Shaping a nanobody against a Bacillales SRPBCC domain-containing protein

The surface covered by this nanobody was a stretch of beta strands and adjoining loops on an SRPBCC domain-containing protein from Bacillales. It offered a cluster of acidic side chains, several threonines, and a strand with backbone groups free for hydrogen bonding. All structures and outcomes described here were computed from a structural model, and none was verified by measurement.

The target sequence, possibly one domain of the protein: MSFESVPDPDIKSIETDYPKSGNWVQIPSGTDEITFSVKAENTETVLFWLIPTGTQTWTERKLIGYDINEGDNDFTLTWKIDKDSLHDHLKVQALGENKIMSDIINLFMEQ

The starting nanobody, numbered sequentially along the chain and not by an antibody scheme: QVQLVETGGGLVQPGGSLRLSCTASGFTLGKYKTRWVRQAPGKGLEWLSGIFPNIDIKTYADSVKGRFTISRDNAKNTLYLQMNSLQPDDTAVYFCAARSSPYFSGGKPEPVVYYWGQGTQVTVSS

Here is the predicted structure of the unmutated complex.
Amino acid sequence: MSFESVPDPDIKSIETDYPKSGNWVQIPSGTDEITFSVKAENTETVLFWLIPTGTQTWTERKLIGYDINEGDNDFTLTWKIDKDSLHDHLKVQALGENKIMSDIINLFMEQ
Amino acid sequence: QVQLVETGGGLVQPGGSLRLSCTASGFTLGKYKTRWVRQAPGKGLEWLSGIFPNIDIKTYADSVKGRFTISRDNAKNTLYLQMNSLQPDDTAVYFCAARSSPYFSGGKPEPVVYYWGQGTQVTVSS
């Protein structure tokens, strides 16, 4: 009987169209869309969640999209920004065979 | 009207180099996830390298890392693949491909769009 290990999902990078200062993406006022680019290994699906900062309630999270692996471990999503300002977590959730990994970047856009 | 066109394939000896070009028309290449893929005789498609939309972040398959270099010239709307140290098992048809990002606006998903070139043959033989 051979032993097999199932590798955990591994988020390697989260990038966007706009520069990051620390863990905060600096989005210019008036921007109407943003593209997220994720490199993740051992991952079939990446979910993208938007969660307001400063809240304890995860029931305010909104799924803004998802992408599936096409063999390149690269996942992208273009989101039409539907708010005049952003002070939010973007939670990236990488789904593997039977394990989950998450990571967060923060989005800032002044009105 | 929309198309991708690969050029630069050919016959080379082992250890040789080739540079493939892929020019897009009818859309802005830099807004798409772009990649090179190859198909060796009798085999399935193999992803080689890609560049993320909007940013110059490049990724490589282990099989070509260190030998192949992807690049994109947005002014010429062109994707390149520089292939060095070519060996006979690199013999394949090489395809350029572009894919839109999934787009989700207020609960209505937009379909993902795929563009493929016609392919260019690379043959590595003594």

At the start, binder K33 in CDR1 formed a salt bridge with target D72, and binder R99 in CDR3 did so with target D67 and E70. CDR2 lay across target E15, D17, T35, S37 and D74, while CDR3 followed the strand from target T76 to K80. Each variant was made from the best design so far, the incumbent, and compared with it. Mutations always refer to the binder.

S105Y+K108I was predicted to render the binder more potent at binding the target, and the variant became the incumbent. In CDR3, Y105 only grazed target K80, against which serine had rested, and position 108 had no steady contact before or after. Elsewhere, binder R35 gained a salt bridge with target E70. The benefit may have been indirect, and neither mutation could be credited alone.

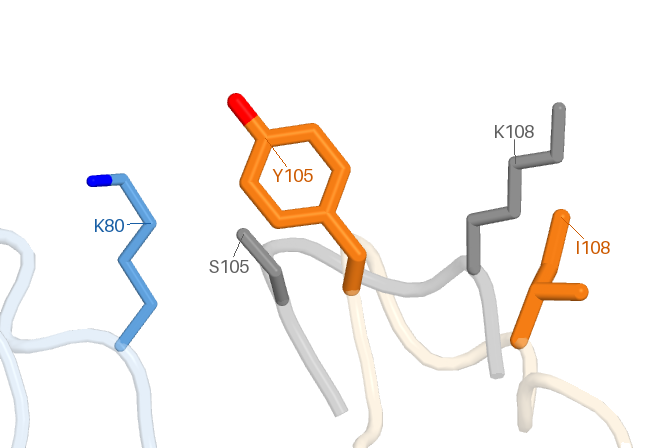
S105Y+K108I near target K80, with old side chains in gray, new ones in orange and target residues in blue. Here and below, any dashes link polar atoms that lie close in one sampled model; the text follows the consensus of the predictions, so the two can differ.

Carrying R35K+F52L, the binder was expected to bind far worse than the incumbent, and could not be placed reliably on the target. Binder R35 had paired with target E70, and F52 in CDR2 had covered target S37 and D74. Lysine keeps the charge and leucine the hydrophobicity, so reach or shape may have mattered at one or both sites.

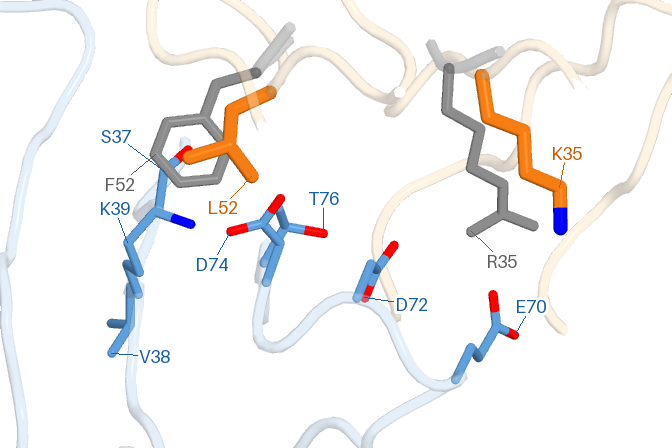
R35K+F52L with target S37, E70, D72 and D74.

The S101A variant's affinity was estimated to be lower than the incumbent's. Alanine at this CDR3 position still nestled against target T76 and L77, but lacked the hydroxyl that had hydrogen bonded to T76. With the packing preserved, that missing bond was the likely cost.

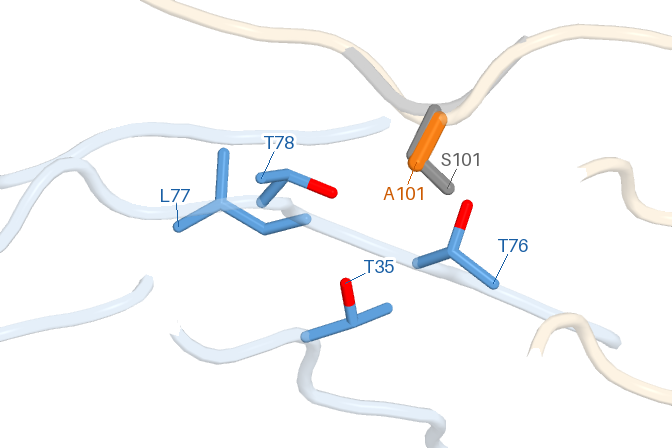
S101A beside target T76, L77 and T78.

F52G+S101A rendered the binder less potent in the predictions. Glycine gave up the ring's contacts with target S37 and D74, and A101 merely brushed target T78. Binder N54 lost its hydrogen bond to target D17, and other CDR2 contacts shifted. New salt bridges from binder K31 to target E33 and binder K33 to target D74 apparently did not compensate.

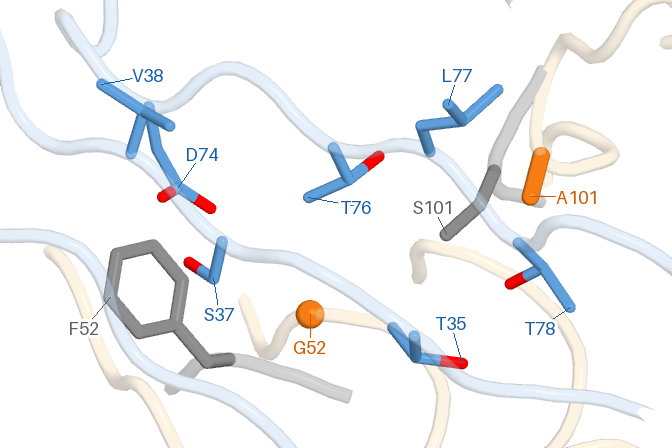
F52G+S101A with target S37, D74, T76 and T78.

With N54M+Y103W, the binder was modelled as binding far worse than the incumbent, and no dependable complex emerged. Binder N54 had hydrogen bonded to target D17 and T35, a role methionine is poorly equipped to fill. Binder Y103 had lain against target T78 and K80, where tryptophan may have been too bulky. Either change could have been responsible.

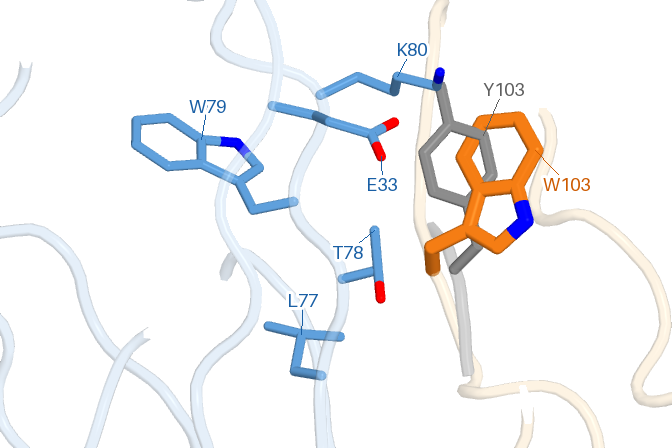
Y103W beside target T78, W79 and K80.

Affinity for S101K+P102S+Y103E+F104I was estimated to be far below the incumbent's, with no trustworthy binding mode. This CDR3 segment had supplied the hydrogen bond from binder S101 to target T76, a backbone bond from P102 to target T78, and aromatic packing from Y103 and F104, the latter by now against target G65, Y66 and L77. Replacing it all altered charge, shape and stiffness together.

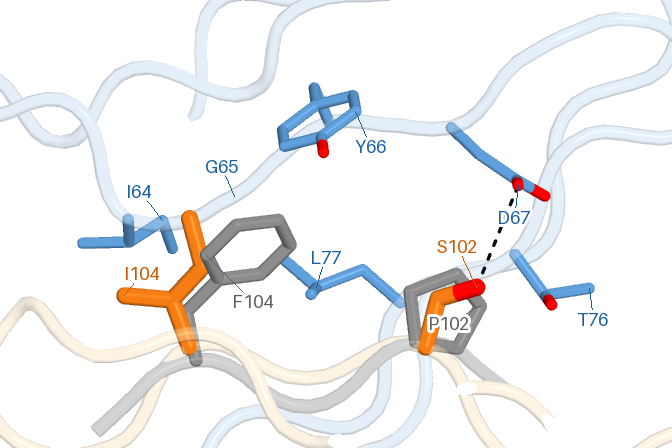
P102S and F104I with target G65, Y66, D67 and L77.

P53N alone was predicted to make the binder far less potent. The CDR2 proline had sat against target T76, and without it the nanobody's position became uncertain. Proline both offers a nonpolar ring and restricts the backbone, so it may have held the loop in shape for its neighbours' contacts.

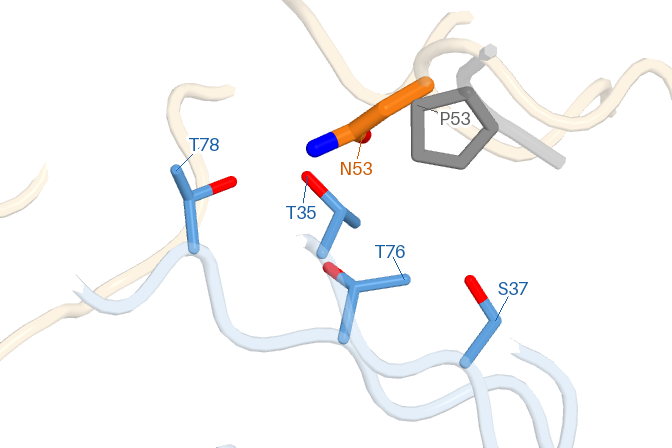
P53N near target T35, S37 and T76.

Carrying K33T+R35N+P102T+Y103Q, the binder was computed to bind far worse than the incumbent and found no convincing placement. The CDR1 mutations removed the charges that had paired with target D72 and E70, while those in CDR3 replaced residues lying against target D67, T78 and K80. Lost charge complementarity was a plausible cause, though it was not isolated.

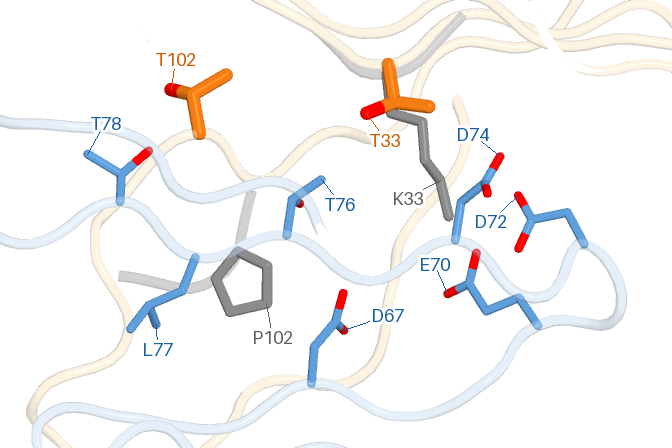
K33T and P102T, laid onto the earlier design's pose, with target D67, D72, D74 and T78.

The Y103I variant's affinity was estimated to be higher than the incumbent's, and it took over, carrying S105Y+K108I with it. Isoleucine kept the contacts with target T78 and K80, and neighbouring binder P102 gained packing against target L77. The aromatic ring thus seemed dispensable, and a smaller, beta-branched residue may have let the loop settle more closely along the strand.

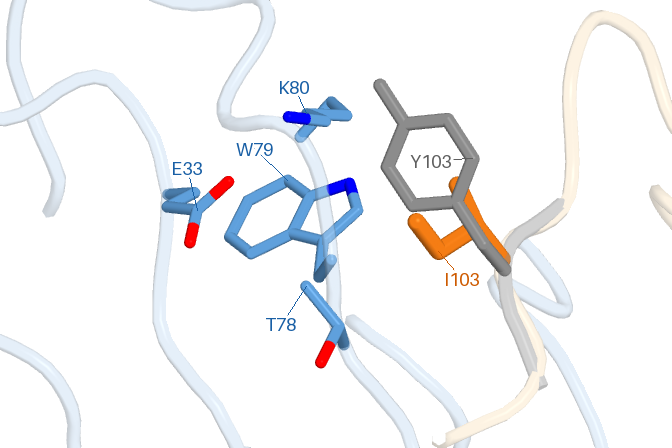
Y103I beside target T78, W79 and K80.

F52Y+R99K+F104H+Y114H left the binder less potent, as modelled. Binder Y52 added contact with target E15 and a hydrogen bond to target D74. Binder K99 kept the salt bridges to target D67 and E70 but lost the hydrogen bond to T76. Binder H104 and P102 lost touch with target L77, while target E70 lost its bonds to binder positions 114 and 35. Together, these losses appeared to outweigh the gains.

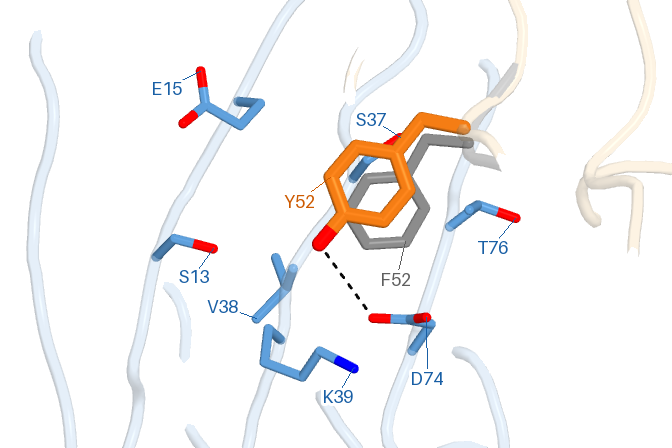
F52Y with target E15, S37 and D74.

With I55D+R99N+F104L+Y114R, the binder was expected to bind far worse than the incumbent, and its orientation was unresolved. I55D put a negative charge where CDR2 had touched target E15, and R99N removed a positive one from target D67 and E70. Both looked unsuited to an acidic surface, although the rings of binder F104 and Y114 were lost at the same time.

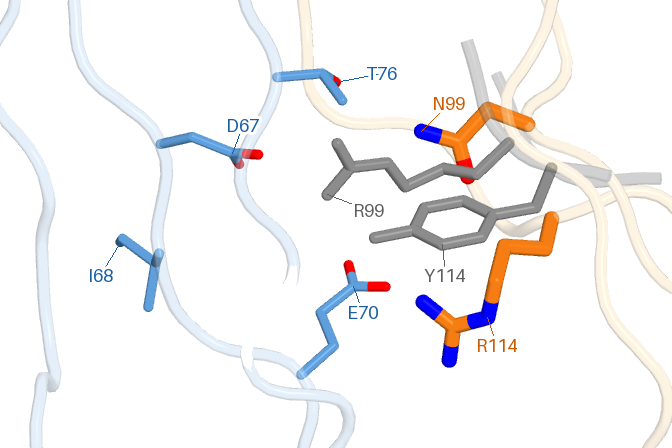
R99N and Y114R, superimposed on the earlier design's pose, with target D67, E70 and T76.

The estimated affinity of I55R+R99V was far lower than the incumbent's, again without a reliable complex. Arginine at binder position 55 might in principle have paired with target E15, but valine at 99 could neither form salt bridges with target D67 and E70 nor hydrogen bond to T76. Net charge was unchanged, suggesting that the placement of charge mattered.

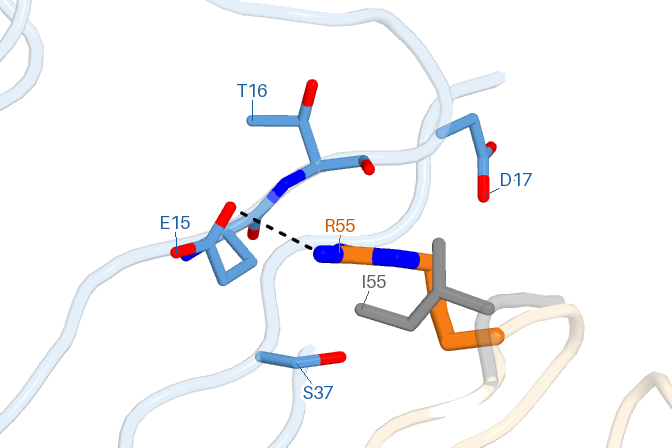
I55R near target E15, T16 and D17.

K31R+I103V+P109L+P111E was predicted to render the binder more potent, and all four mutations were carried forward. Binder R31 formed a salt bridge with target E33 and binder L109 settled against target G65 and Y66, both from positions that had lacked steady contact. V103 still met target T78 and K80, while E111 had no lasting partner. Binder F104 left target G65, Y66 and L77 for K62 and a backbone bond with T78, and binder I57 reached target E15. The broader footprint probably helped, but no mutation was tested separately.

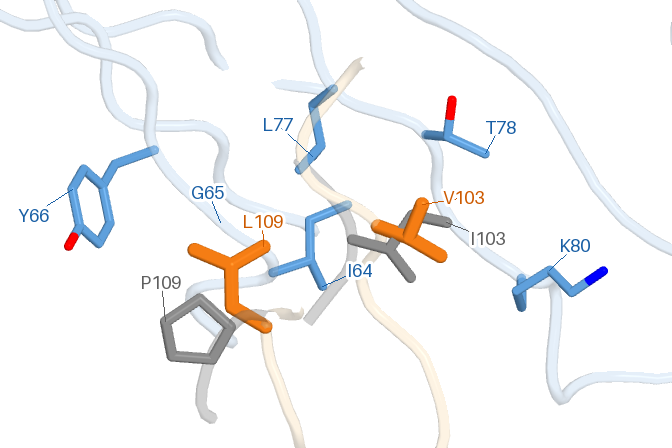
I103V and P109L with target G65, Y66, T78 and K80.

Carrying F104Y, the binder was computed to bind much like the incumbent, which was retained. Either ring lay against target K62, I64 and W79, with the same backbone hydrogen bonds to target T78 and K80. The added hydroxyl found no partner, consistent with the neutral result.

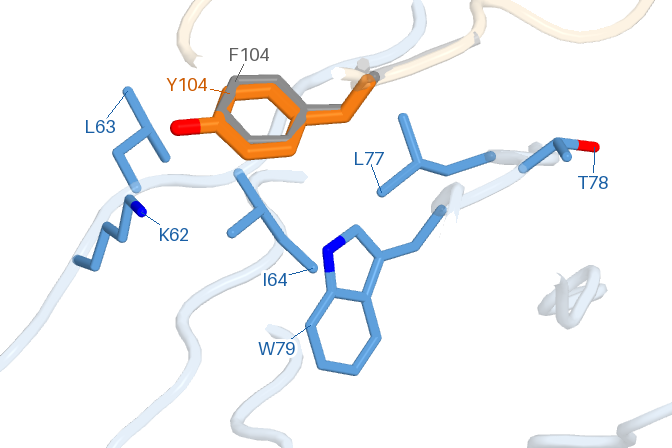
F104Y with target K62, I64 and W79.

The S101Y variant's affinity was estimated to be far lower than the incumbent's, and no credible docked arrangement was found. Serine had fitted against target T76 and L77 while hydrogen bonding to T76. Tyrosine also has a hydroxyl, but on a large ring that probably did not fit. Taken with the milder loss from alanine, this suggested a site for a small polar residue.

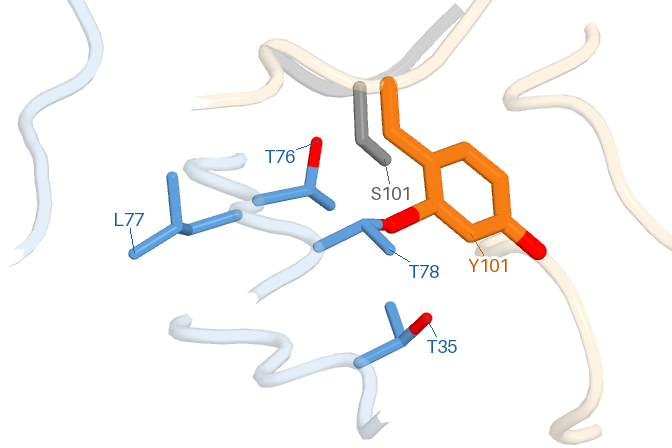
S101Y beside target T35, T76 and L77.

F52W made the binder less potent in the model. Tryptophan kept contact with target S37 and D74, spread onto E15, V38 and K39, and hydrogen bonded to D74, while binder I57 lost its contact with target E15. The contacts did not readily explain the decline, a reminder that touching more of a target need not help.

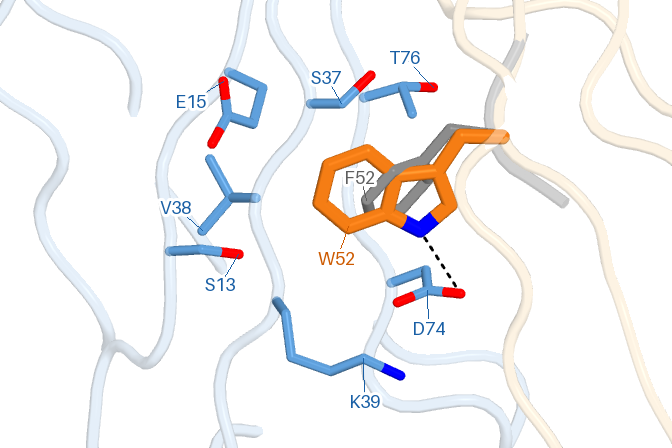
F52W with target E15, S37, V38, K39 and D74.

With F52R, the binder was predicted to bind worse than the incumbent. Arginine stayed against target S37 and D74, adding a salt bridge to D74 and a hydrogen bond to target S13. Binder K33 gained contact with D74, but binder T59 lost its hydrogen bond to it. The new polar bonds may not have repaid the cost of ordering and desolvating a flexible, charged side chain.

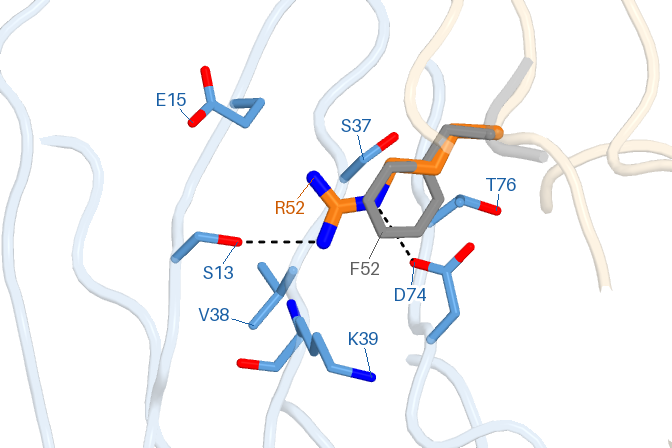
F52R with target S13, S37 and D74.

Affinity for K33Y+R99H was estimated to fall far below the incumbent's, and the binding geometry could not be established. Binder K33 had paired with target D72, and binder R99 with target D67 and E70. Tyrosine is neutral and histidine mostly so, which probably left this acidic cluster short of partners.

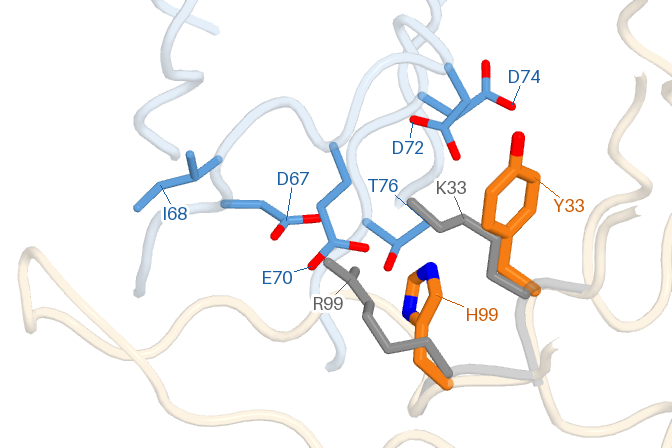
K33Y+R99H, laid onto the earlier design's pose, with target D67, E70 and D72.

F52G+S101A+V103I+Y114T was predicted to render the binder far less potent. Binder I103 preserved the packing against target T78 and K80, but G52 only skimmed target D74, A101 lost the bond to target T76, and T114 no longer engaged target E70. CDR2 also shifted, with binder N54 losing target D17. The loss was larger than F52G+S101A had caused earlier, perhaps through Y114T, although V103I and the changed incumbent clouded the comparison.

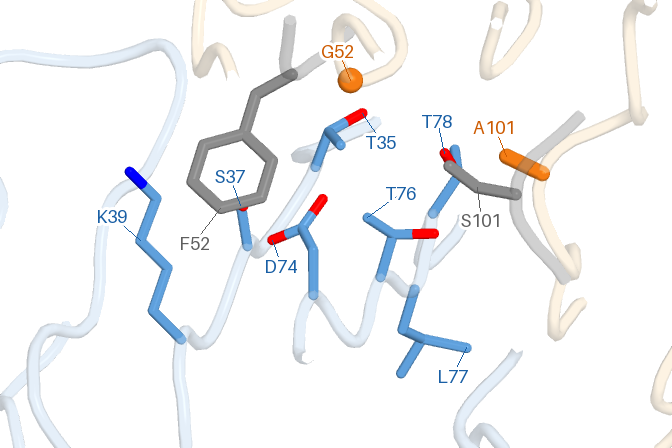
F52G and S101A with target S37, D74, T76 and T78.

The best design overall was therefore the starting nanobody with K31R+Y103V+S105Y+K108I+P109L+P111E. It was predicted to bind far better than the start, with moderate confidence in the modelled interface.

Its sequence: QVQLVETGGGLVQPGGSLRLSCTASGFTLGRYKTRWVRQAPGKGLEWLSGIFPNIDIKTYADSVKGRFTISRDNAKNTLYLQMNSLQPDDTAVYFCAARSSPVFYGGILEEVVYYWGQGTQVTVSS

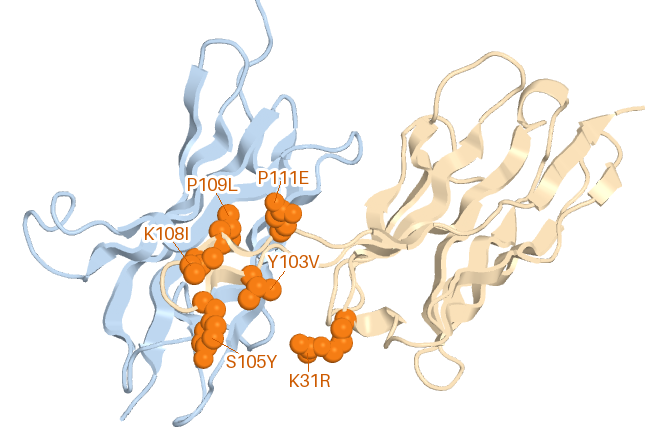
The whole final complex, with the target in pale blue, the binder in pale orange and side chains that differ from the start as orange spheres.

The predictions favored a binder that met the target's acidic residues with well-placed positive charges: K33 and R35 at target D72 and E70, R99 at target D67 and E70, and possibly R31 at target E33, with binder Y114 hydrogen bonding to E70. Because these positions were changed only in combinations, the evidence was stronger for the network than for any one member.

Along the target strand from T76 to K80, the predictions favored a small hydroxyl at binder position 101 and a beta-branched hydrophobic residue at 103. Binder P102 and F104 supplied backbone pairing, with tyrosine serving about equally at 104, and L109 covered target G65 and Y66. In CDR2 the favored residues were phenylalanine at 52 and proline at 53, with N54 retained against target D17 and T35. The changes to avoid were stripping positive charge from the acidic cluster's partners, removing the hydroxyl or adding bulk at 101, replacing P53, and trading F52 for tryptophan or arginine merely to gain contacts.